# Redesigning a nanobody against a BppU domain protein

The target is a bacterial BppU N-terminal domain-containing protein: MTRDIIDVQYPTLDHTESIANIGITKTTVTQANGITIADAFSNKNNSLFIVIENTATSSLLTVKAGDAYPNSMLGDIVIELPAGVSAIQLQDLSRFEKADGSIDLDFAEGFKGNIYAIAKWAGVREAA

The starting nanobody, numbered sequentially along its chain: QVQLQESGGGLVQAGGSLRLSCAASGYLSRFLAIGWYRQAPGKEREFVAAIEVDGSTLYADSVKGRFTISRDNAKNTVYLQMNSLKPEDTAVYYCAALPLRDLTKTYWGQGTQVTVSS

Here is the predicted structure of the unmutated complex.
């Protein structure tokens, strides 16, 4: 089984706080394959958000434990996906990190929707 | 602070139409997504439609083909055109927004009642 691969995107705001020409590529989820987010941990100070568009009923996302001992021993986490647009921020990245810097996601049977991964918007200040 | 004000609800006969409006307190481009949810008595809130910052739209299967979401960026307003209304569309309709500056928090309006009589 091979998960579909997506990259982290770094969309930018325009200079007036209005967003024009925001170029986000969305990936249709093939539920049975799952998703791998490549290079999920490449930017030290960026917040990673997983954005999910769920067009079905409420569903579940599993973020797989990585292979970085010892934190991977905490296991997978299961997150509810309500219908609509959800943004999920992962707090303990070392728990989910694989040796190649990726993370793996699984979707419950019946999920229909799209996914993309984004990090810190250019021009958006980090929380103090 | 995100403020959302819904309007346009009311009583309509089955097969009729209504247009809901959601006026936002700032530029719509500040939201990753803004859209509509509904809640009928005794039921859980369900997704209806959303328009995302890139202009793409998303619909629940139950309303696809009957409802159209749109926006007017100059007026900071999102619209839900509801056609071919059925009694099962009766609910309180809520505007909801996901701001780019705080993607961990959904902001909600106070809701507007839509009642579809047979």
């Amino acid at each position: 089984m091979t998960r579909d691969i997506i990259d982290v995107q770094y969309p930018t705001l325009d200079h007036t706080e209005s967003i024009a020409n925001i170029g986000i590529t969305k990936t249709t989820v093939t539920q049975a394959n799952g998703i791998t987010i490549a290079d999920a941990f490449s930017n030290k100070n960026n917040s990673l958000f997983i954005v999910i568009e769920n067009t079905a009923t409420s569903s579940l996302l599993t973020v797989k434990a990585g292979d970085a001992y010892p934190n991977s021993m905490l296991g997978d986490i299961v997150i509810e996906l309500p219908a609509g647009v959800s943004a999920i921020q992962l707090q303990d990245l070392s728990r989910f990190e694989k040796a190649d810097g990726s993370i793996d996601l699984d979707f419950a049977e019946g999920f229909k929707g799209n996914i993309y991964a984004i990090a810190k918007w250019a021009g958006v200040r980090e929380a103090a | 602070q995100v403020q959302l004000q819904e309007s346009g609800g009311g009583l309509v006969q089955a097969g009729g139409s209504l247009r809901l409006s959601c006026a936002a307190s700032g530029y719509l481009s500040r939201f990753l997504a803004i859209g509509w949810y509904r809640q009928a008595p005794g039921k859980e809130r369900e997704f209806v439609a959303a328009i995302e910052v890139d202009g793409s739209t998303l619909y629940a299967d139950s309303v696809k083909g009957r409802f159209t979401i749109s926006r007017d960026n100059a007026k900071n307003t999102v619209y839900l055109q509801m056609n071919s209304l059925k009694p099962e569309d009766t609910a309180v309709y809520y505007c909801a927004a996901l701001p780019l500056r705080d993607l961990t928090k959904t902001y909600w309006g106070q809701g507007t009642q839509v009642t579809v009589s047979s």

All structures and binding effects here are computed predictions, not experimental measurements.

Round 1. What does E52R + D54I do to the starting design, our first reference, whose CDR2 residues Glu52 and Asp54 both form salt bridges with the target's Lys26? Prediction: the pair is very harmful. No reliable bound pose emerges. Removing both acidic partners of Lys26 at once may be responsible, but the two substitutions cannot be judged separately.

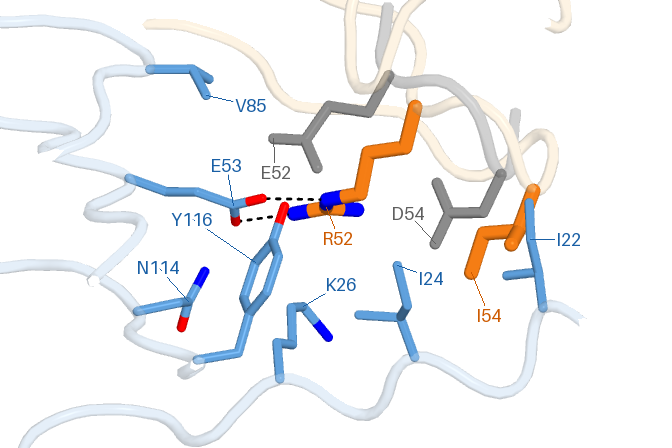
E52R + D54I near target Ile22, Lys26 and Glu53, with old side chains in gray, new ones in orange and target residues in blue. Only one of the repeated predictions is pictured each time, with dashes for its possible hydrogen bonds; only those that persist from model to model count as bonds in the text.

Round 2. What about S29K in CDR1, where serine rests against the target's Ser18 and Ile19? Prediction: it is harmless, with no clear benefit either. The lysine only grazes those residues, while the binder's Arg30 and Arg101 gain hydrogen bonds, perhaps compensating. The reference stays.

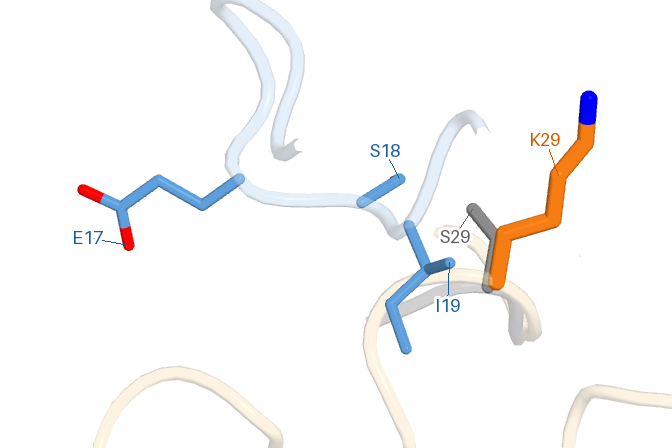
S29K beside target Glu17, Ser18 and Ile19.

Round 3. How does Y59F + L100D fare, when CDR2's Tyr59 brushes the target's Thr55 and CDR3's Leu100 packs against its Leu13? Prediction: binding diminishes. The pose shifts, both new side chains make little contact, and the binder's Leu32 and Leu103 lose target Val51 and Phe49, respectively. A charged aspartate probably suits the greasy surface around Leu13 poorly, though Phe59 may contribute.

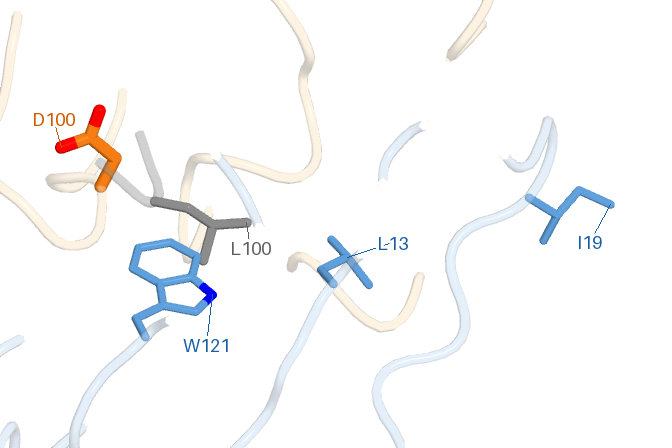
L100D with target Leu13, Ile19 and Trp121.

Round 4. What happens with E52D + R101P? The binder's Glu52 pairs with target Lys26 but also presses against the like-charged Glu53, while CDR3's Arg101 has no stable partner. Prediction: the effect is positive, and this becomes the reference. Asp52 keeps the salt bridge and no longer packs against Glu53, though it remains close. The binder's Asp54 trades Lys26 for hydrogen bonds to the target backbone at Ile22, Gly23 and Ile24. Pro101 lightly touches target Phe49 and Trp121 and may stiffen its loop. Either substitution could account for the gain.

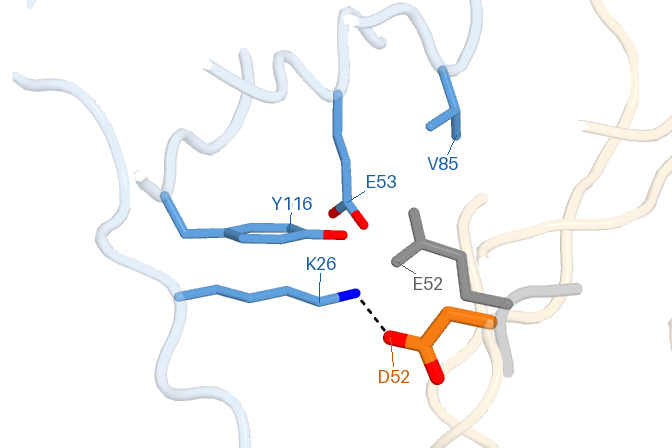
E52D near target Lys26 and Glu53.

Round 5. What if D52L + P101E replaces those same two residues, the salt-bridging aspartate and the lightly touching proline? Prediction: the pair is harmful. Leu52 leans on target Glu53 without any charge pairing, Glu101 lands near the target's acidic Glu126, and the binder's Asp54 loses its three backbone bonds. A lost attraction and a new repulsion plausibly add up.

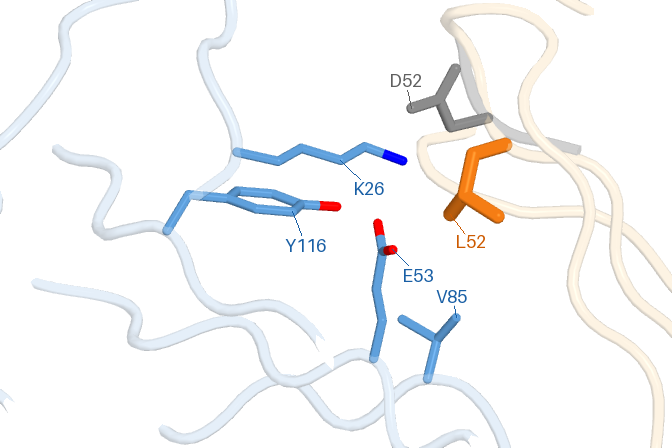
D52L near target Lys26 and Glu53.

Round 6. How do aromatics do in L32F + L103Y? CDR1's Leu32 sits against target Val51 and Tyr116, and CDR3's Leu103 against target Phe49 and Ala87. Prediction: the effect is strongly negative. The complex has no dependable pose, so crowding of the target's strands by the larger rings is only a guess.

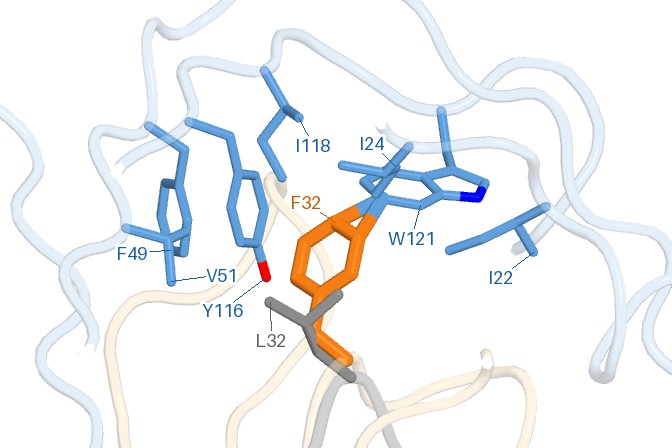
L32F with target Val51, Tyr116 and Ile118.

Round 7. What comes of L58I + L100W, where CDR2's Leu58 contacts target Glu53 and Thr55, and Leu100 contacts target Leu13 and Trp121? Prediction: the pair diminishes binding. Ile58 keeps its neighbors and adds target Gly84. Trp100 spreads over the target's Pro11, Leu13, Ile19 and Ile118 through Lys120, even hydrogen bonding to the Pro11 backbone. Yet the binder's Asp54 loses its backbone bonds, suggesting that the bulky ring is accommodated at CDR2's expense.

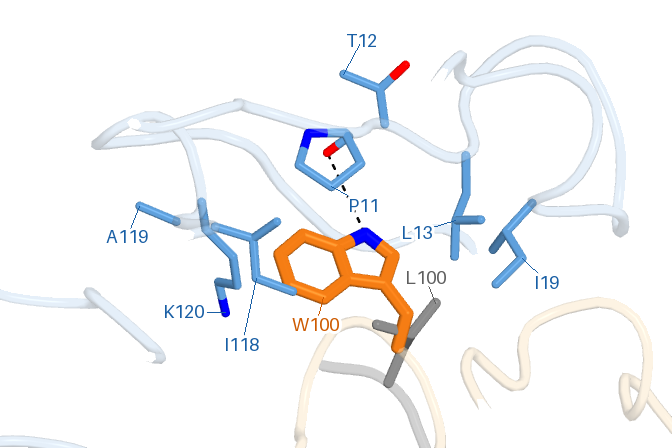
L100W among target Pro11, Leu13, Ile19, Ile118 and Lys120.

Round 8. What does V53E + D54S do in CDR2, where Val53 packs against target Ile22 and Asp54 bonds to the backbone from Ile22 to Ile24? Prediction: binding drops sharply. Ser54 holds no steady contact, and the new glutamate lies against target Ile19. Losing the hydrogen bonds and placing a charge on a nonpolar side chain are both likely costs.

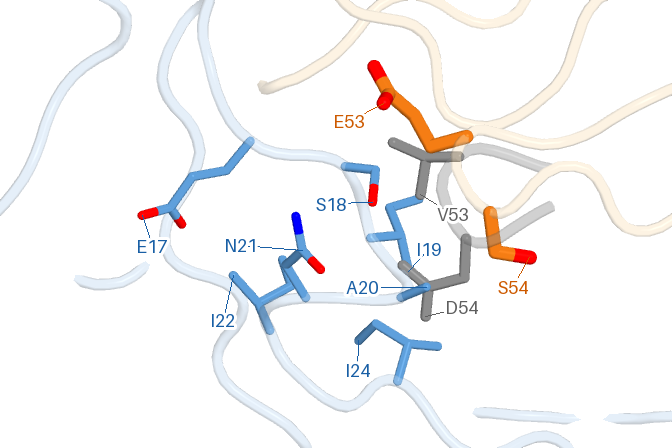
V53E + D54S with target Ile19, Asn21, Ile22 and Ile24.

Round 9. And D54S + L98F, which replaces that same aspartate along with a CDR3 leucine resting on target Val85? Prediction: this is very harmful too. Phe98 still meets Val85, but Ser54 only skims target Ile22. New contacts from the binder's Leu32 and Tyr37 do not compensate. With two large losses sharing D54S, the aspartate looks important, although it is never changed alone.

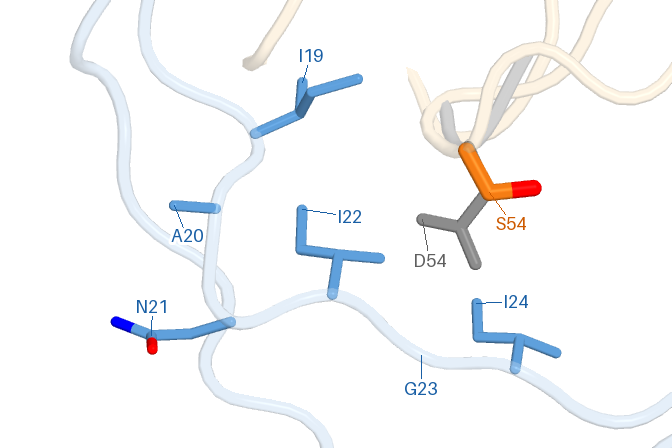
D54S beside target Ile22, Gly23 and Ile24.

Round 10. How does R30S + L32F play out in CDR1, with Arg30 grazing target His15 and Leu32 seated on target Val51 and Tyr116? Prediction: the effect is heavily negative. Ser30 makes no lasting contact, while Phe32 keeps the leucine's partners and adds target Leu13, Ile24 and Ile118. The contacts do not explain the loss, but both variants carrying Phe32 fare badly.

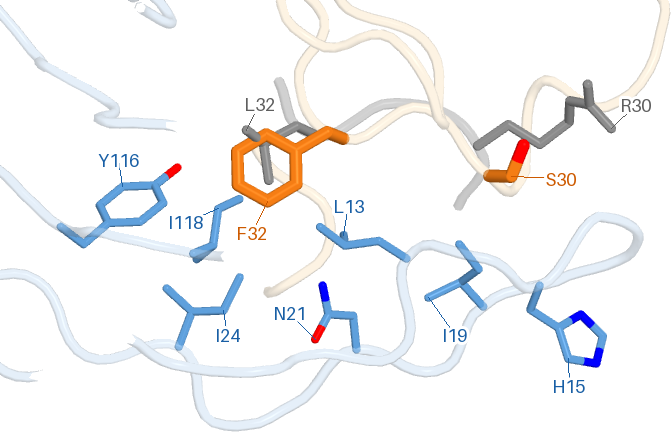
R30S + L32F with target Leu13, His15, Ile24, Tyr116 and Ile118.

Round 11. What about L100V alone, shortening the side chain that meets target Leu13 and Trp121? Prediction: it boosts binding and becomes the reference. Val100 keeps both partners and adds target Ile19, which the binder's Leu32 now reaches too. Framework Tyr37 bonds to the target's Val85 backbone, and the binder's Leu98 picks up target Ser86, although Asp54 gives up its bond to target Ile22. A compact nonpolar residue probably lets the surfaces settle closer together.

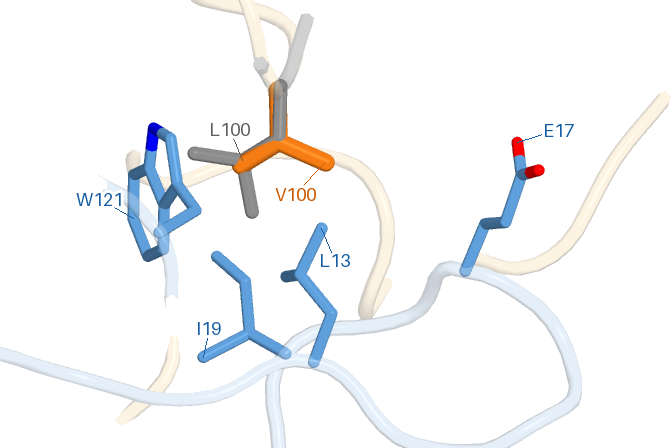
L100V with target Leu13, Ile19 and Trp121.

Round 12. What follows from S29N + R30I? The binder's Ser29 now hydrogen bonds to target Ser18 and pairs backbone to backbone with target Ile19, while Arg30 lies against target Glu17. Prediction: the pair is harmful. Asn29 moves to target His15 and Ile30 to Ile19, and the backbone pairing disappears, as do contacts made by the binder's Tyr37, Leu98 and Pro101. CDR1 seems to slip out of its alignment with the target strand.

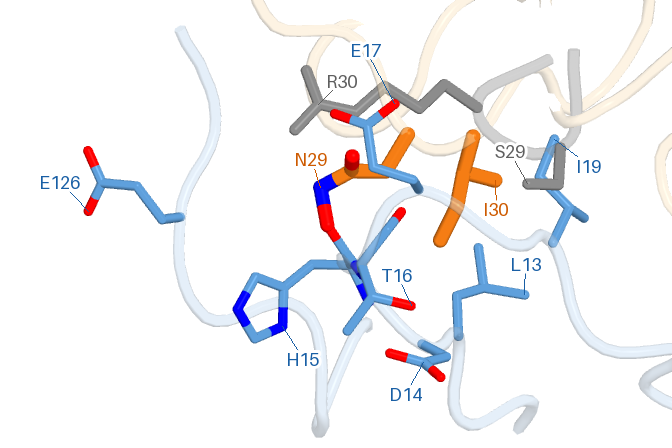
S29N + R30I near target His15, Glu17 and Ile19.

Round 13. How does V53T + T104K fare, with the binder's Val53 now against target Ile19 and CDR3's Thr104 against target Phe49, Ile88 and Gln89? Prediction: binding is greatly diminished. The pose shifts, Thr53 only brushes the target from Ile19 to Ile22, and Lys104 finds no stable partner. Both substitutions add polarity at largely nonpolar contacts, which may explain the loss.

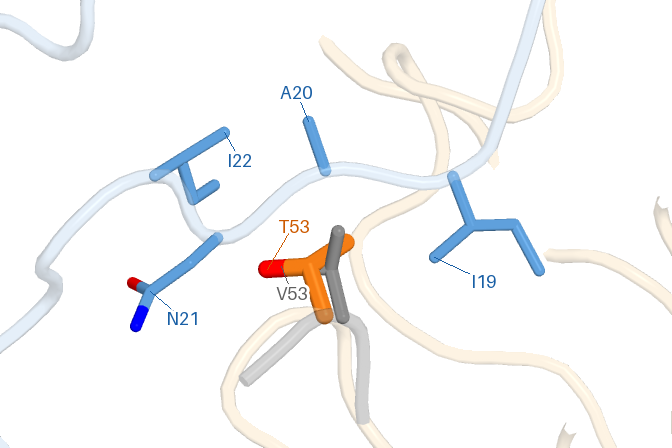
V53T beside target Ile19, Ala20, Asn21 and Ile22.

Round 14. What does A50R + L103M bring, when CDR2's Ala50 just reaches target Val85 and Leu103 packs against target Phe49, Ala87 and Trp121? Prediction: the effect is severely negative. No trustworthy pose is found. A long, charged arginine may not fit where alanine sat, but the methionine cannot be ruled out.

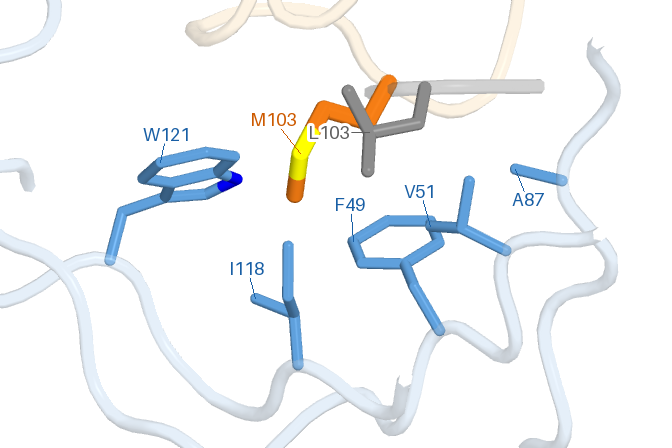
L103M, laid onto the reference pose, with target Phe49, Ala87 and Trp121.

Round 15. What happens with S29K + D52R, where the binder's Ser29 bonds to target Ser18 and Ile19, and Asp52 sits between attraction to target Lys26 and repulsion from Glu53? Prediction: the pair is helpful, giving a new reference. Lys29 loses the Ser18 bond but keeps the backbone pairing. Arg52 forms a salt bridge with Glu53 and lies against the like-charged Lys26, which the binder's Asp54 now pairs with again, releasing the target's Ile24 backbone. Each target charge thus has an opposite partner. That may be what round 1 lacked, with arginine at 52 but no aspartate at 54. Since S29K was neutral earlier, Arg52 is the likelier contributor, though it is not tested alone.

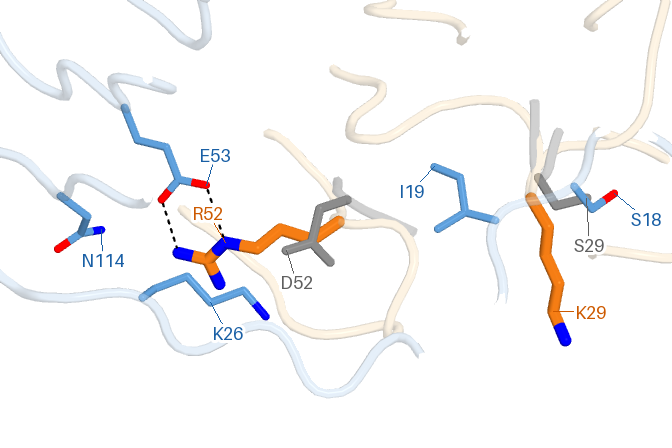
S29K + D52R with target Ser18, Ile19, Lys26 and Glu53.

Round 16. What about R52L + V100F, replacing the binder's partner for target Glu53 and the valine that contacts target Leu13 and Ile19? Prediction: the pair is very harmful. Leu52 touches Glu53 but cannot form a salt bridge. Phe100 extends to target Pro11 and Ile118, while the binder's Arg30, Leu32 and Tyr37 each lose a contact. As in rounds 5 and 7, an uncharged residue at 52 and a large ring at 100 are both suspect.

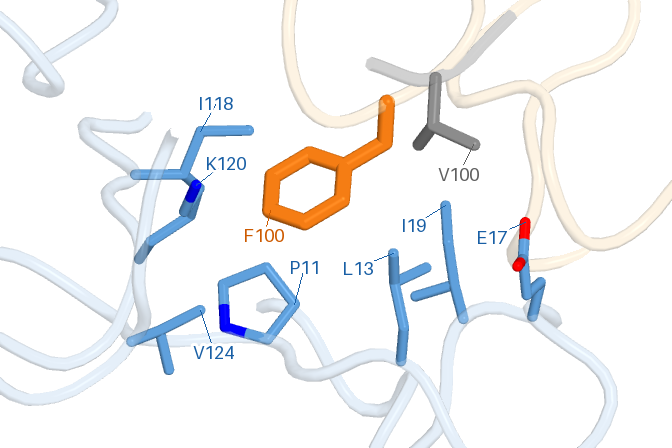
V100F among target Pro11, Leu13, Ile19 and Ile118.

The best design comes from round 15 and carries S29K + E52R + L100V + R101P relative to the start. It is predicted to bind far better, with a confidently modelled interface.

Final sequence: QVQLQESGGGLVQAGGSLRLSCAASGYLKRFLAIGWYRQAPGKEREFVAAIRVDGSTLYADSVKGRFTISRDNAKNTVYLQMNSLKPEDTAVYYCAALPVPDLTKTYWGQGTQVTVSS

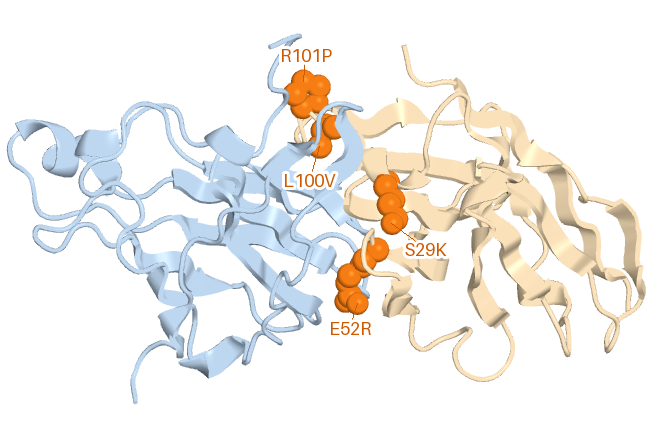
The final complex, with the target in pale blue, the binder in pale orange and the side chains that differ from the start as orange spheres.

What does this target want? The predictions favor modestly sized, nonpolar side chains on its hydrophobic surface. These are the binder's Val100 against target Leu13 and Ile19, Leu32 against Ile19, Val51, Tyr116 and Ile118, Val53 against Ile19 and Ile22, and Leu103, joined by Thr104, against Phe49. The binder's Ala33, Tyr37, Phe47 and Leu98 cover the target from Ala83 to Ser86.

At the polar sites, the predictions favor paired charges, with the binder's Arg52 facing target Glu53, Asp54 facing Lys26 and Asp61 facing Lys112. They also favor keeping CDR1's backbone at position 29 paired with target Ile19, which either serine or lysine allows.

They argue against aromatics at binder positions 32 and 100, leucine at 52, loss of Asp54, and polar or charged replacements at 53 and 100. Those warnings come from paired substitutions, so each is an inference, but the pattern is consistent: larger side chains that touch more of this target do not bring better predicted binding.